User: How does a small protein cover a sheet where greasy and aromatic side chains lie among polar and charged ones? The target is TATA-box-binding protein from Halobacteria, and the design is a 63-residue minibinder.

Target sequence: MTDVELANIVGILDFHRELNLEAVAELLESSSVVSEVNYSPEENHWLQTRFRFNEGSKYVAFYRSGTCALVGCSSFEQLNQLVELVENAMEPVIRDTPSLDIKNLVCVGELSQKLNLTHLAIAAGLEHVEYEPEQFPGLIYRGNESDPVFLVFASGKVVITGATSRKEANQSFQDFTEKLVELGLRD

Starting binder: MSRRDREREERRRLLRLARESVRPVVSSDDDDDDDDDDEDLGIDPEAVEEVYDVLAPAVRRAL

The predicted pose of the binder on its target:
Amino acid sequence: MTDVELANIVGILDFHRELNLEAVAELLESSSVVSEVNYSPEENHWLQTRFRFNEGSKYVAFYRSGTCALVGCSSFEQLNQLVELVENAMEPVIRDTPSLDIKNLVCVGELSQKLNLTHLAIAAGLEHVEYEPEQFPGLIYRGNESDPVFLVFASGKVVITGATSRKEANQSFQDFTEKLVELGLRD
Amino acid sequence: MSRRDREREERRRLLRLARESVRPVVSSDDDDDDDDDDEDLGIDPEAVEEVYDVLAPAVRRAL
Repeated sequence: MTDVELANIVGILDFHRELNLEAVAELLESSSVVSEVNYSPEENHWLQTRFRFNEGSKYVAFYRSGTCALVGCSSFEQLNQLVELVENAMEPVIRDTPSLDIKNLVCVGELSQKLNLTHLAIAAGLEHVEYEPEQFPGLIYRGNESDPVFLVFASGKVVITGATSRKEANQSFQDFTEKLVELGLRD
Repeated sequence: MSRRDREREERRRLLRLARESVRPVVSSDDDDDDDDDDEDLGIDPEAVEEVYDVLAPAVRRAL
């Protein structure tokens, strides 16, 4: 049983209070760990920032509602480190301990077997599949509305989006693998 | 279809998936009636690009 590989995490850190984005921008512009701050409220409703992280930076967007989105971490260790940087920089405006929710994971799985995507599209049912190989070489498979979405390639590799935990992503990948066996598309 | 057309269609599909990945989470059960419409189009294009920049290489490696 092969686990999926995590490629990206979208996290939402909730400060539990509304944020004054102009004040947050001024605060973050003075922070040594923030490399970019862009607040153009006439064009966008959010505050865009980048936090220095290792030899690069990570994108963090702040919203008046009191949340920020942390995008681009490829492991939970990286995400927790970024959260600590954000919480330290935001300390003056924190009233209650912020909470972190996982909004979305991008994962990669491998079936270790090539696939005939045309047969998959037909067998899975066209209402679940978007496959137009002249435009995009992968097959986009959607099960129920709440299920993760699969980008399936003839190589047997898949990209999985929409899960909110590694356990969910692994389970979804296993379920998909079993479905392919039931459909006769895989050993 | 030309190479540029194919690249445009790939980008369109991956951006759609990326937007789904960053769509704002609605605060759960409160019925604040501040909405009216929702274009909710408060989707941050830079967040979308960050996810797209993960999706596109992952797709390339999967080909």

Model: It has to bury the greasy surface without stranding polar groups, here using two helices and the loop between them. All structures and binding effects discussed here are computed, not measured. Each variant is compared with the parent sequence, the best binder so far.

User: Claim: the V22T, E50N variant is a better binder than the starting sequence. Agree or disagree?

Model: Disagree; it is predicted to bind far worse. In the parent, V22 in helix 1 grazes target V10, while E50 in helix 2 pairs with target R50 and rests against target Y59 and V71. The variant cannot be placed reliably, so neither replacement can be singled out.

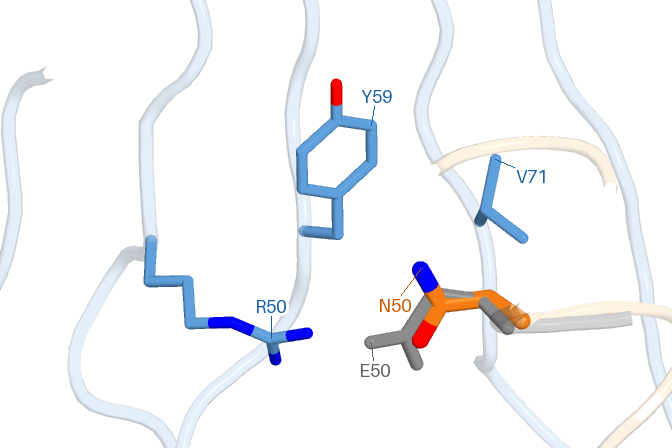
E50N near target R50, Y59 and V71, with the old side chain gray, the new one orange and target residues blue. Each close-up shows one of several predicted models, with close polar atoms joined by dashes; the text goes by what most predictions agree on, which may be fewer bonds.

User: Does A47E with R61M retain, exceed or fall short of the parent's binding?

Model: It falls far short in the prediction, with no dependable bound structure. Both sit in helix 2, where A47 touches target Y59 and R61 makes a backbone hydrogen bond with target K157. A charge beside the aromatic ring may be costly, though that is an inference.

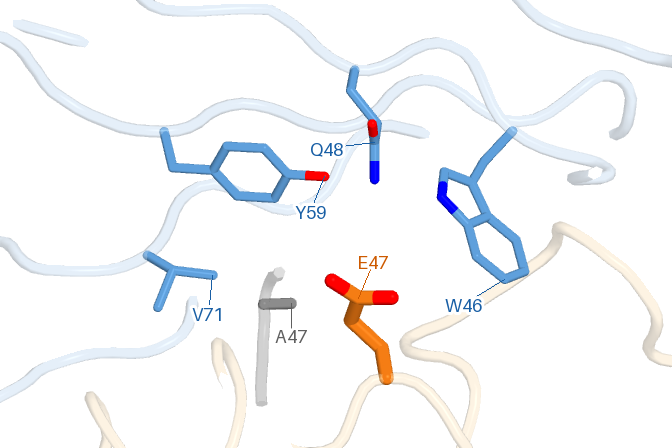
A47E laid onto the parent's pose, near target W46, Y59 and V71.

User: In which direction do E20W, S21G and A47F shift affinity?

Model: Sharply downward, by prediction, and the binder's position becomes uncertain. Helix 1 gives up the side chains that form a salt bridge to target R142 and a hydrogen bond to target N104. Glycine may also loosen that helix, and phenylalanine may crowd target Y59.

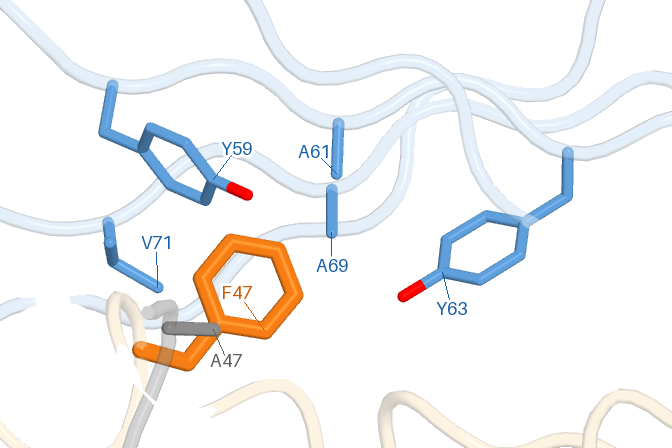
A47F near target Y59, Y63 and V71.

User: Would L17F with V54T bind weaker than the parent, or stronger?

Model: Weaker, the prediction says. In helix 1, F17 keeps leucine's contact with target L151 and reaches target I140. In helix 2, T54 hydrogen bonds to target N8 but leaves target A7, and binder L55 loses target V106. The new bond may not repay the lost nonpolar contact.

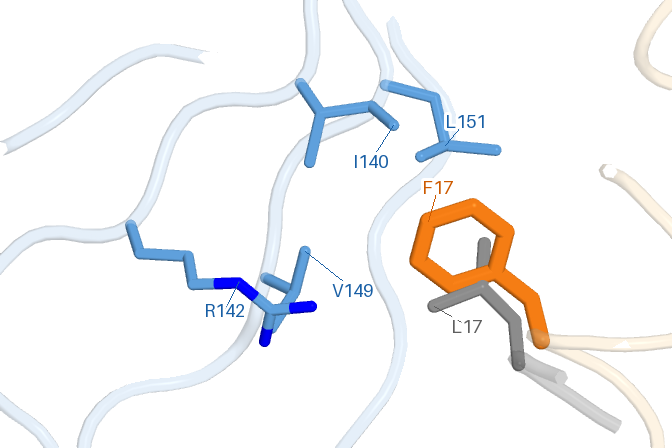
L17F near target I140 and L151.

User: Claim: E9A, A47I and A58L improve on the parent. Agree or disagree?

Model: Agree, the variant is predicted to bind better, and it becomes the parent sequence. A9 in helix 1 still touches target Q135. I47 extends from target Y59 to V71, and L58 in helix 2 settles against target V108 and V159, which alanine hardly reached. Fuller coverage of the greasy sheet is a plausible cause, though the replacements share the credit.

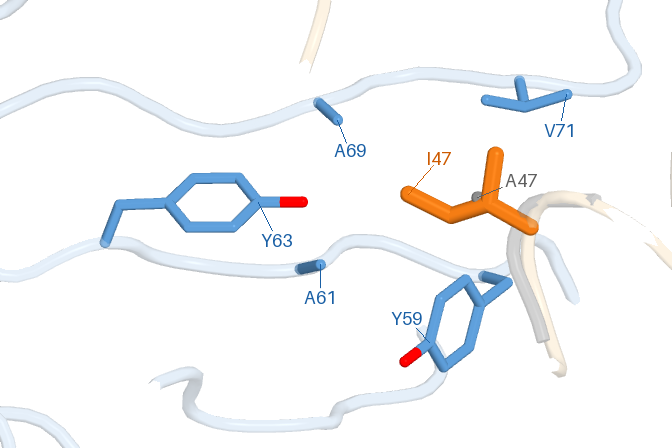
A47I near target Y59, A69 and V71.

User: Does R13Q with V54Q retain, exceed or fall short of this parent's binding?

Model: Predicted binding falls short. R13 in helix 1 forms salt bridges with target E130 and E132 and a hydrogen bond with target Q135; glutamine keeps only the contact with target F136. Q54 stays beside target N8 but loses A7. Either loss could matter.

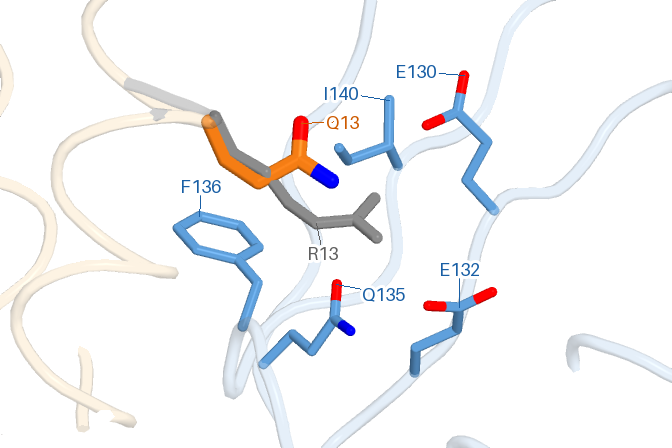
R13Q near target E130, E132, Q135 and F136.

User: Which way do M1L and E50N move affinity?

Model: Neither way; predicted affinity is about unchanged, so the parent stays. The N-terminal leucine touches target Q135 as methionine does. N50 trades target R50 and Y59 for contact with V71 and a hydrogen bond to the G72 backbone, while binder E46 takes over the salt bridge. The earlier failure with E50N may therefore reflect V22T or the different parent.

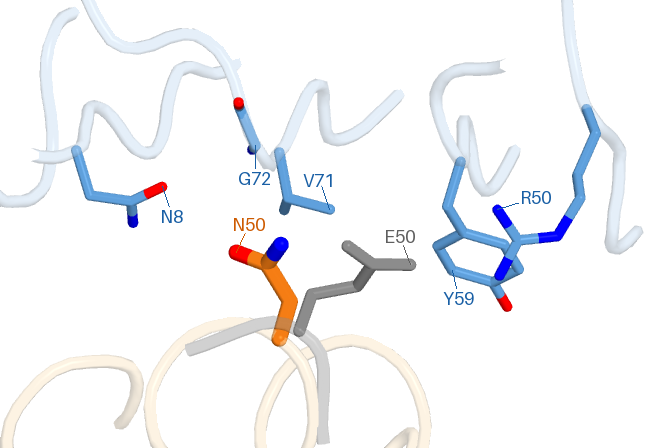
E50N near target R50, V71 and G72.

User: Would E10Q with S28A bind weaker or stronger?

Model: Probably neither; they are modelled as roughly equal to the parent. Q10 in helix 1 stays against target F136 and adds P137, suggesting that this contact needs no charge. Loop position 28 has no lasting target contact with either side chain.

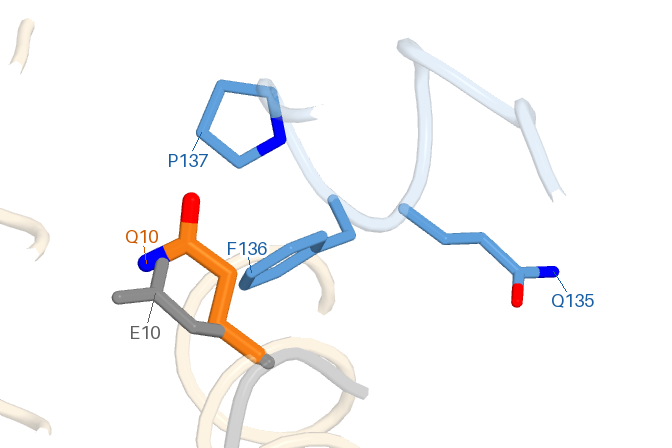
E10Q near target F136 and P137.

User: Claim: L14N, D44E and P45I make a better binder. Agree or disagree?

Model: Disagree; predicted binding is far worse, with no reliable placement. In the parent, L14 in helix 1 lies against target F136, a surface ill suited to asparagine. Loop residue D44 hydrogen bonds to target W46, Q48 and Y59, and P45 opens helix 2 against target W46. Disturbing either patch could explain the drop.

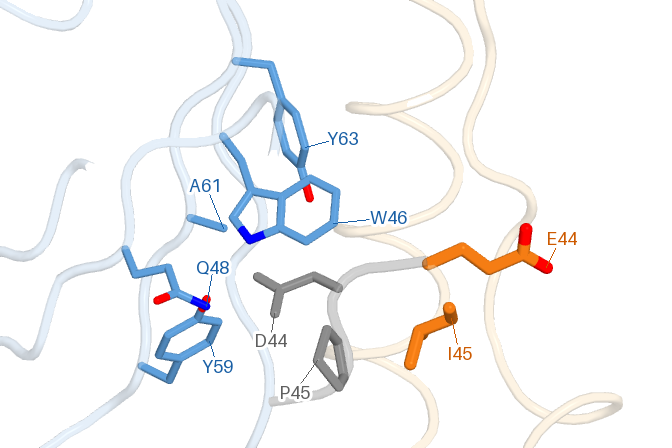
D44E and P45I laid onto the parent's pose, near target W46, Q48 and Y59.

User: Do R16E, V25T and V26A retain, exceed or fall short of the parent's binding?

Model: They retain it in the prediction and are not carried forward. Reversing the charge at position 16 in helix 1 removes both attraction to target E130 and repulsion from target R142, which may offset each other. In the loop, T25 leaves target V10 and I12 and only brushes K103, while A26 loses a faint contact with target Y63.

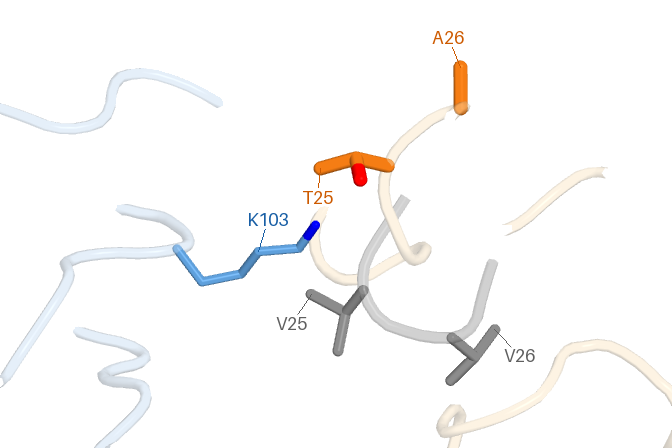
V25T and V26A near target K103, with the old binder laid onto the new pose.

User: In which direction do M1H, A9E and R16N shift affinity?

Model: Downward, as predicted. H1 loses target Q135, E9 touches it as alanine does, and N16 parts from target E130 and R142. Since a variant carrying R16E holds level, the other replacements are suspects, but the contacts do not settle it.

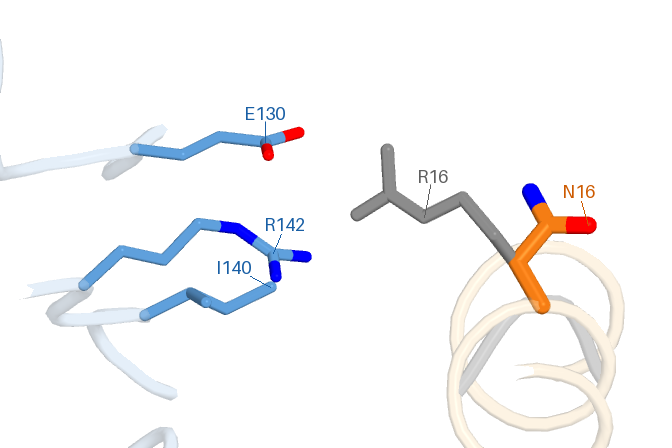
R16N near target E130 and R142.

User: Would L17I with D44G bind weaker or stronger?

Model: Probably neither; computed binding is roughly equal, and the parent stays. I17 touches target I140 as well as L151. G44 gives up aspartate's hydrogen bonds to target W46, Q48 and Y59 and merely skims Y63. Those bonds appear dispensable here, although new contacts, including binder V54 with target V106, may compensate.

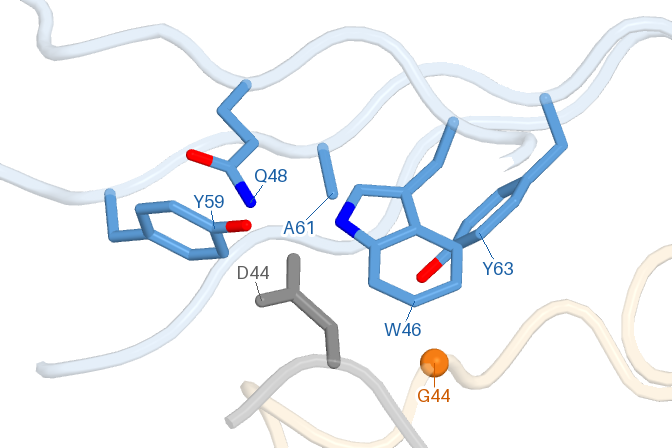
D44G near target W46, Y59 and Y63.

User: Claim: R13M with I43A binds better than the parent. Agree or disagree?

Model: Agree, it is predicted to bind better and becomes the parent sequence. M13 gives up arginine's bonds to target E130, E132 and Q135 but stays against F136. In the loop, A43 nestles against target W46, which isoleucine only grazes. Binder L17 also gains target I140, and binder R23 makes a backbone hydrogen bond with target K103. The smaller loop residue may allow closer seating, but neither replacement is isolated.

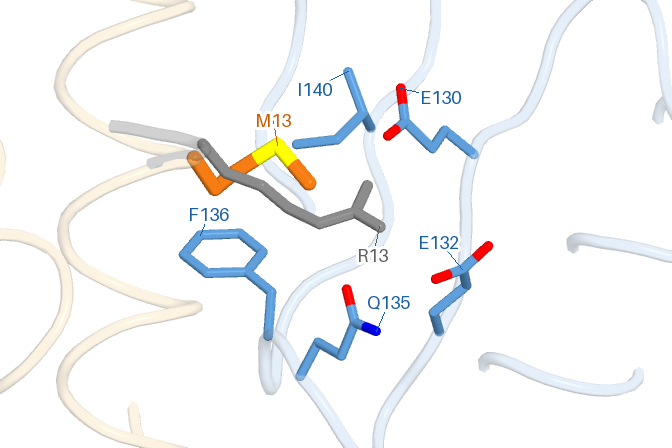
R13M near target E130, E132, Q135 and F136.

User: Does M1L with A43P retain, exceed or fall short of that binding?

Model: It falls short in the model. L1 touches target Q135 more firmly, but P43 draws away from target W46, and binder S21, V22 and R23 lose contacts with target N104, V10 and K103, respectively. M1L appears in an earlier neutral variant, so proline's rigid backbone is the likelier cause.

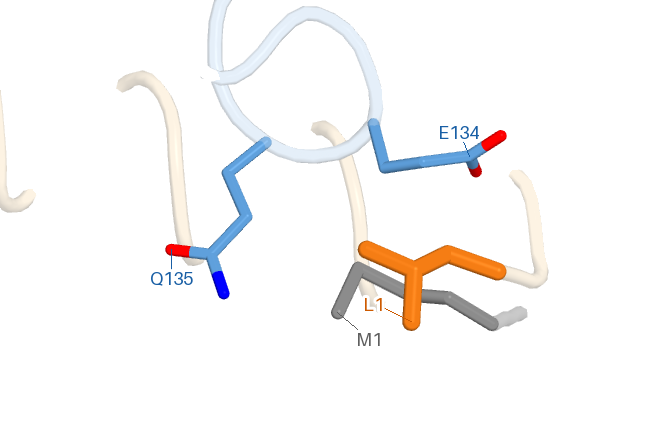
M1L near target E134 and Q135.

User: Which way do S21H, A43Y and D44F move affinity?

Model: Steeply downward, according to the prediction. H21 keeps a hydrogen bond to target N104 and adds contact with V10, L105 and V106. Y43 still touches target W46, but F44 abandons target W46 and Y59 for Y63, which binder E39 loses. The rings may displace the loop; added contacts need not mean a better fit.

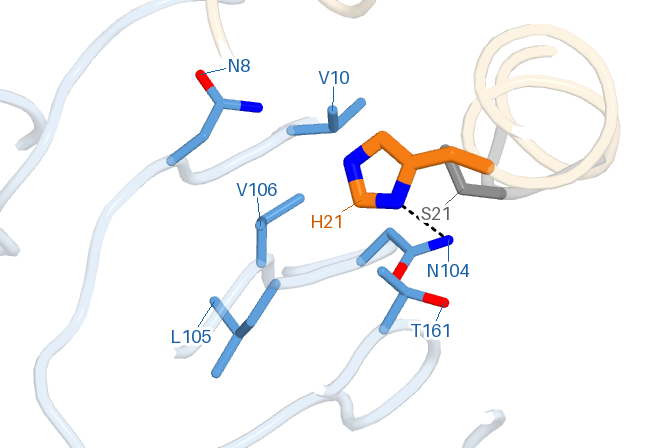
S21H near target V10, N104, L105 and V106.

User: Would M13R, S21T and V54T bind weaker or stronger?

Model: Weaker is the expectation. R13 regains its bonds to target E130, E132 and Q135, and T21 bonds to target N104 through the backbone. T54 again hydrogen bonds to target N8 while binder L55 loses target V106. Every variant with a polar residue at 54 is predicted to fare worse, though always alongside other replacements.

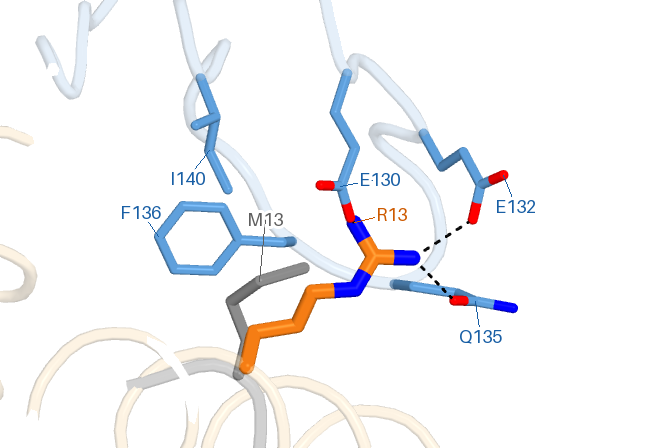
M13R near target E130, E132, Q135 and F136.

User: Claim: M1L, E10I and M13R beat the parent. Agree or disagree?

Model: Disagree; predicted binding is about equal, so the parent stays. L1 touches target Q135, and I10 covers target P137 as well as F136. R13 bonds to target E132 and Q135 while still touching F136. Arginine thus seems workable here, which cautions against crediting methionine alone for the earlier gain.

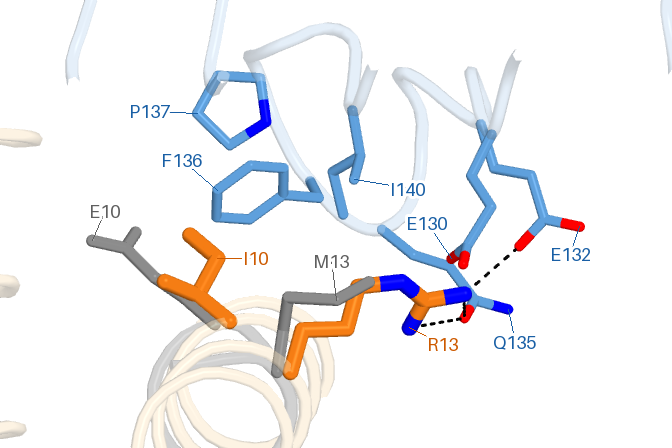
M13R and E10I near target E132, Q135, F136 and P137.

User: Does D44E with L58I retain, exceed or fall short of the parent's binding?

Model: It is predicted to fall far short. The longer E44 still touches target W46 but swaps hydrogen bonds with W46 and Y59 for one with Y63, which binder E39 loses. I58, branching nearer the backbone, keeps target V108 but loses V159. Both replacements preserve chemistry, so shape is the probable problem.

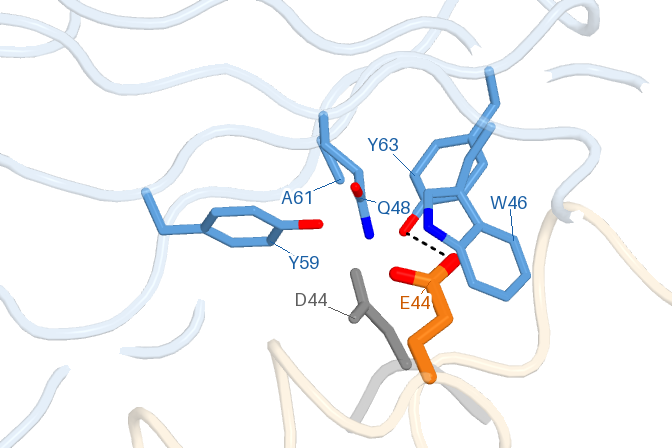
D44E near target W46, Y59 and Y63.

User: Which design is best overall, and what does this target want?

Model: The best carries E9A, R13M, I43A, A47I and A58L. It is predicted to bind far better than the start, with a confidently modelled interface.

Final binder: MSRRDRERAERRMLLRLARESVRPVVSSDDDDDDDDDDEDLGADPEIVEEVYDVLAPLVRRAL

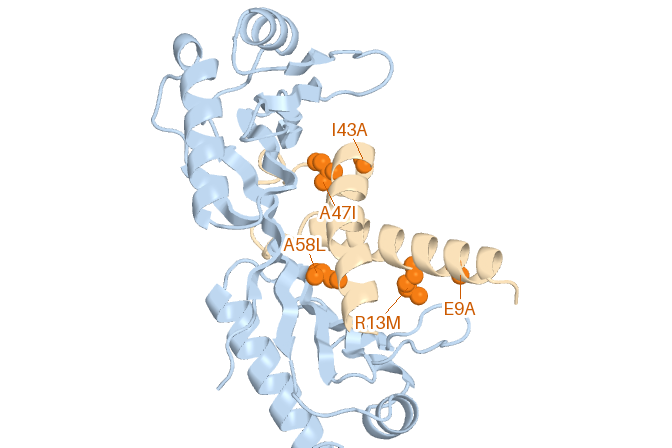
The final complex, with the target pale blue, the binder pale orange and side chains that differ from the start as orange spheres.

The predictions favor well-fitted aliphatic side chains along helix 2: I47 against target Y59 and V71, V54 and L55 against target V106, and L58 spanning target V108 and V159. Binder V59, A62 and L63 cover target F153, though no variant tests them. On helix 1, they favor M13 and L14 against target F136, and leucine or isoleucine at 17 against target I140 and L151. Binder S21 bonds to target N104 and E20 to target R142, while the salt bridges from binder positions 13, 16 and 50 appear negotiable.

Near target W46, the predictions favor small loop residues: alanine at 43, and aspartate or glycine at 44. They argue against proline or tyrosine at 43, larger side chains at 44, glutamate or phenylalanine at 47, polar residues at 14 and 54, and isoleucine at 58. Each of those warnings is an inference from variants with several replacements.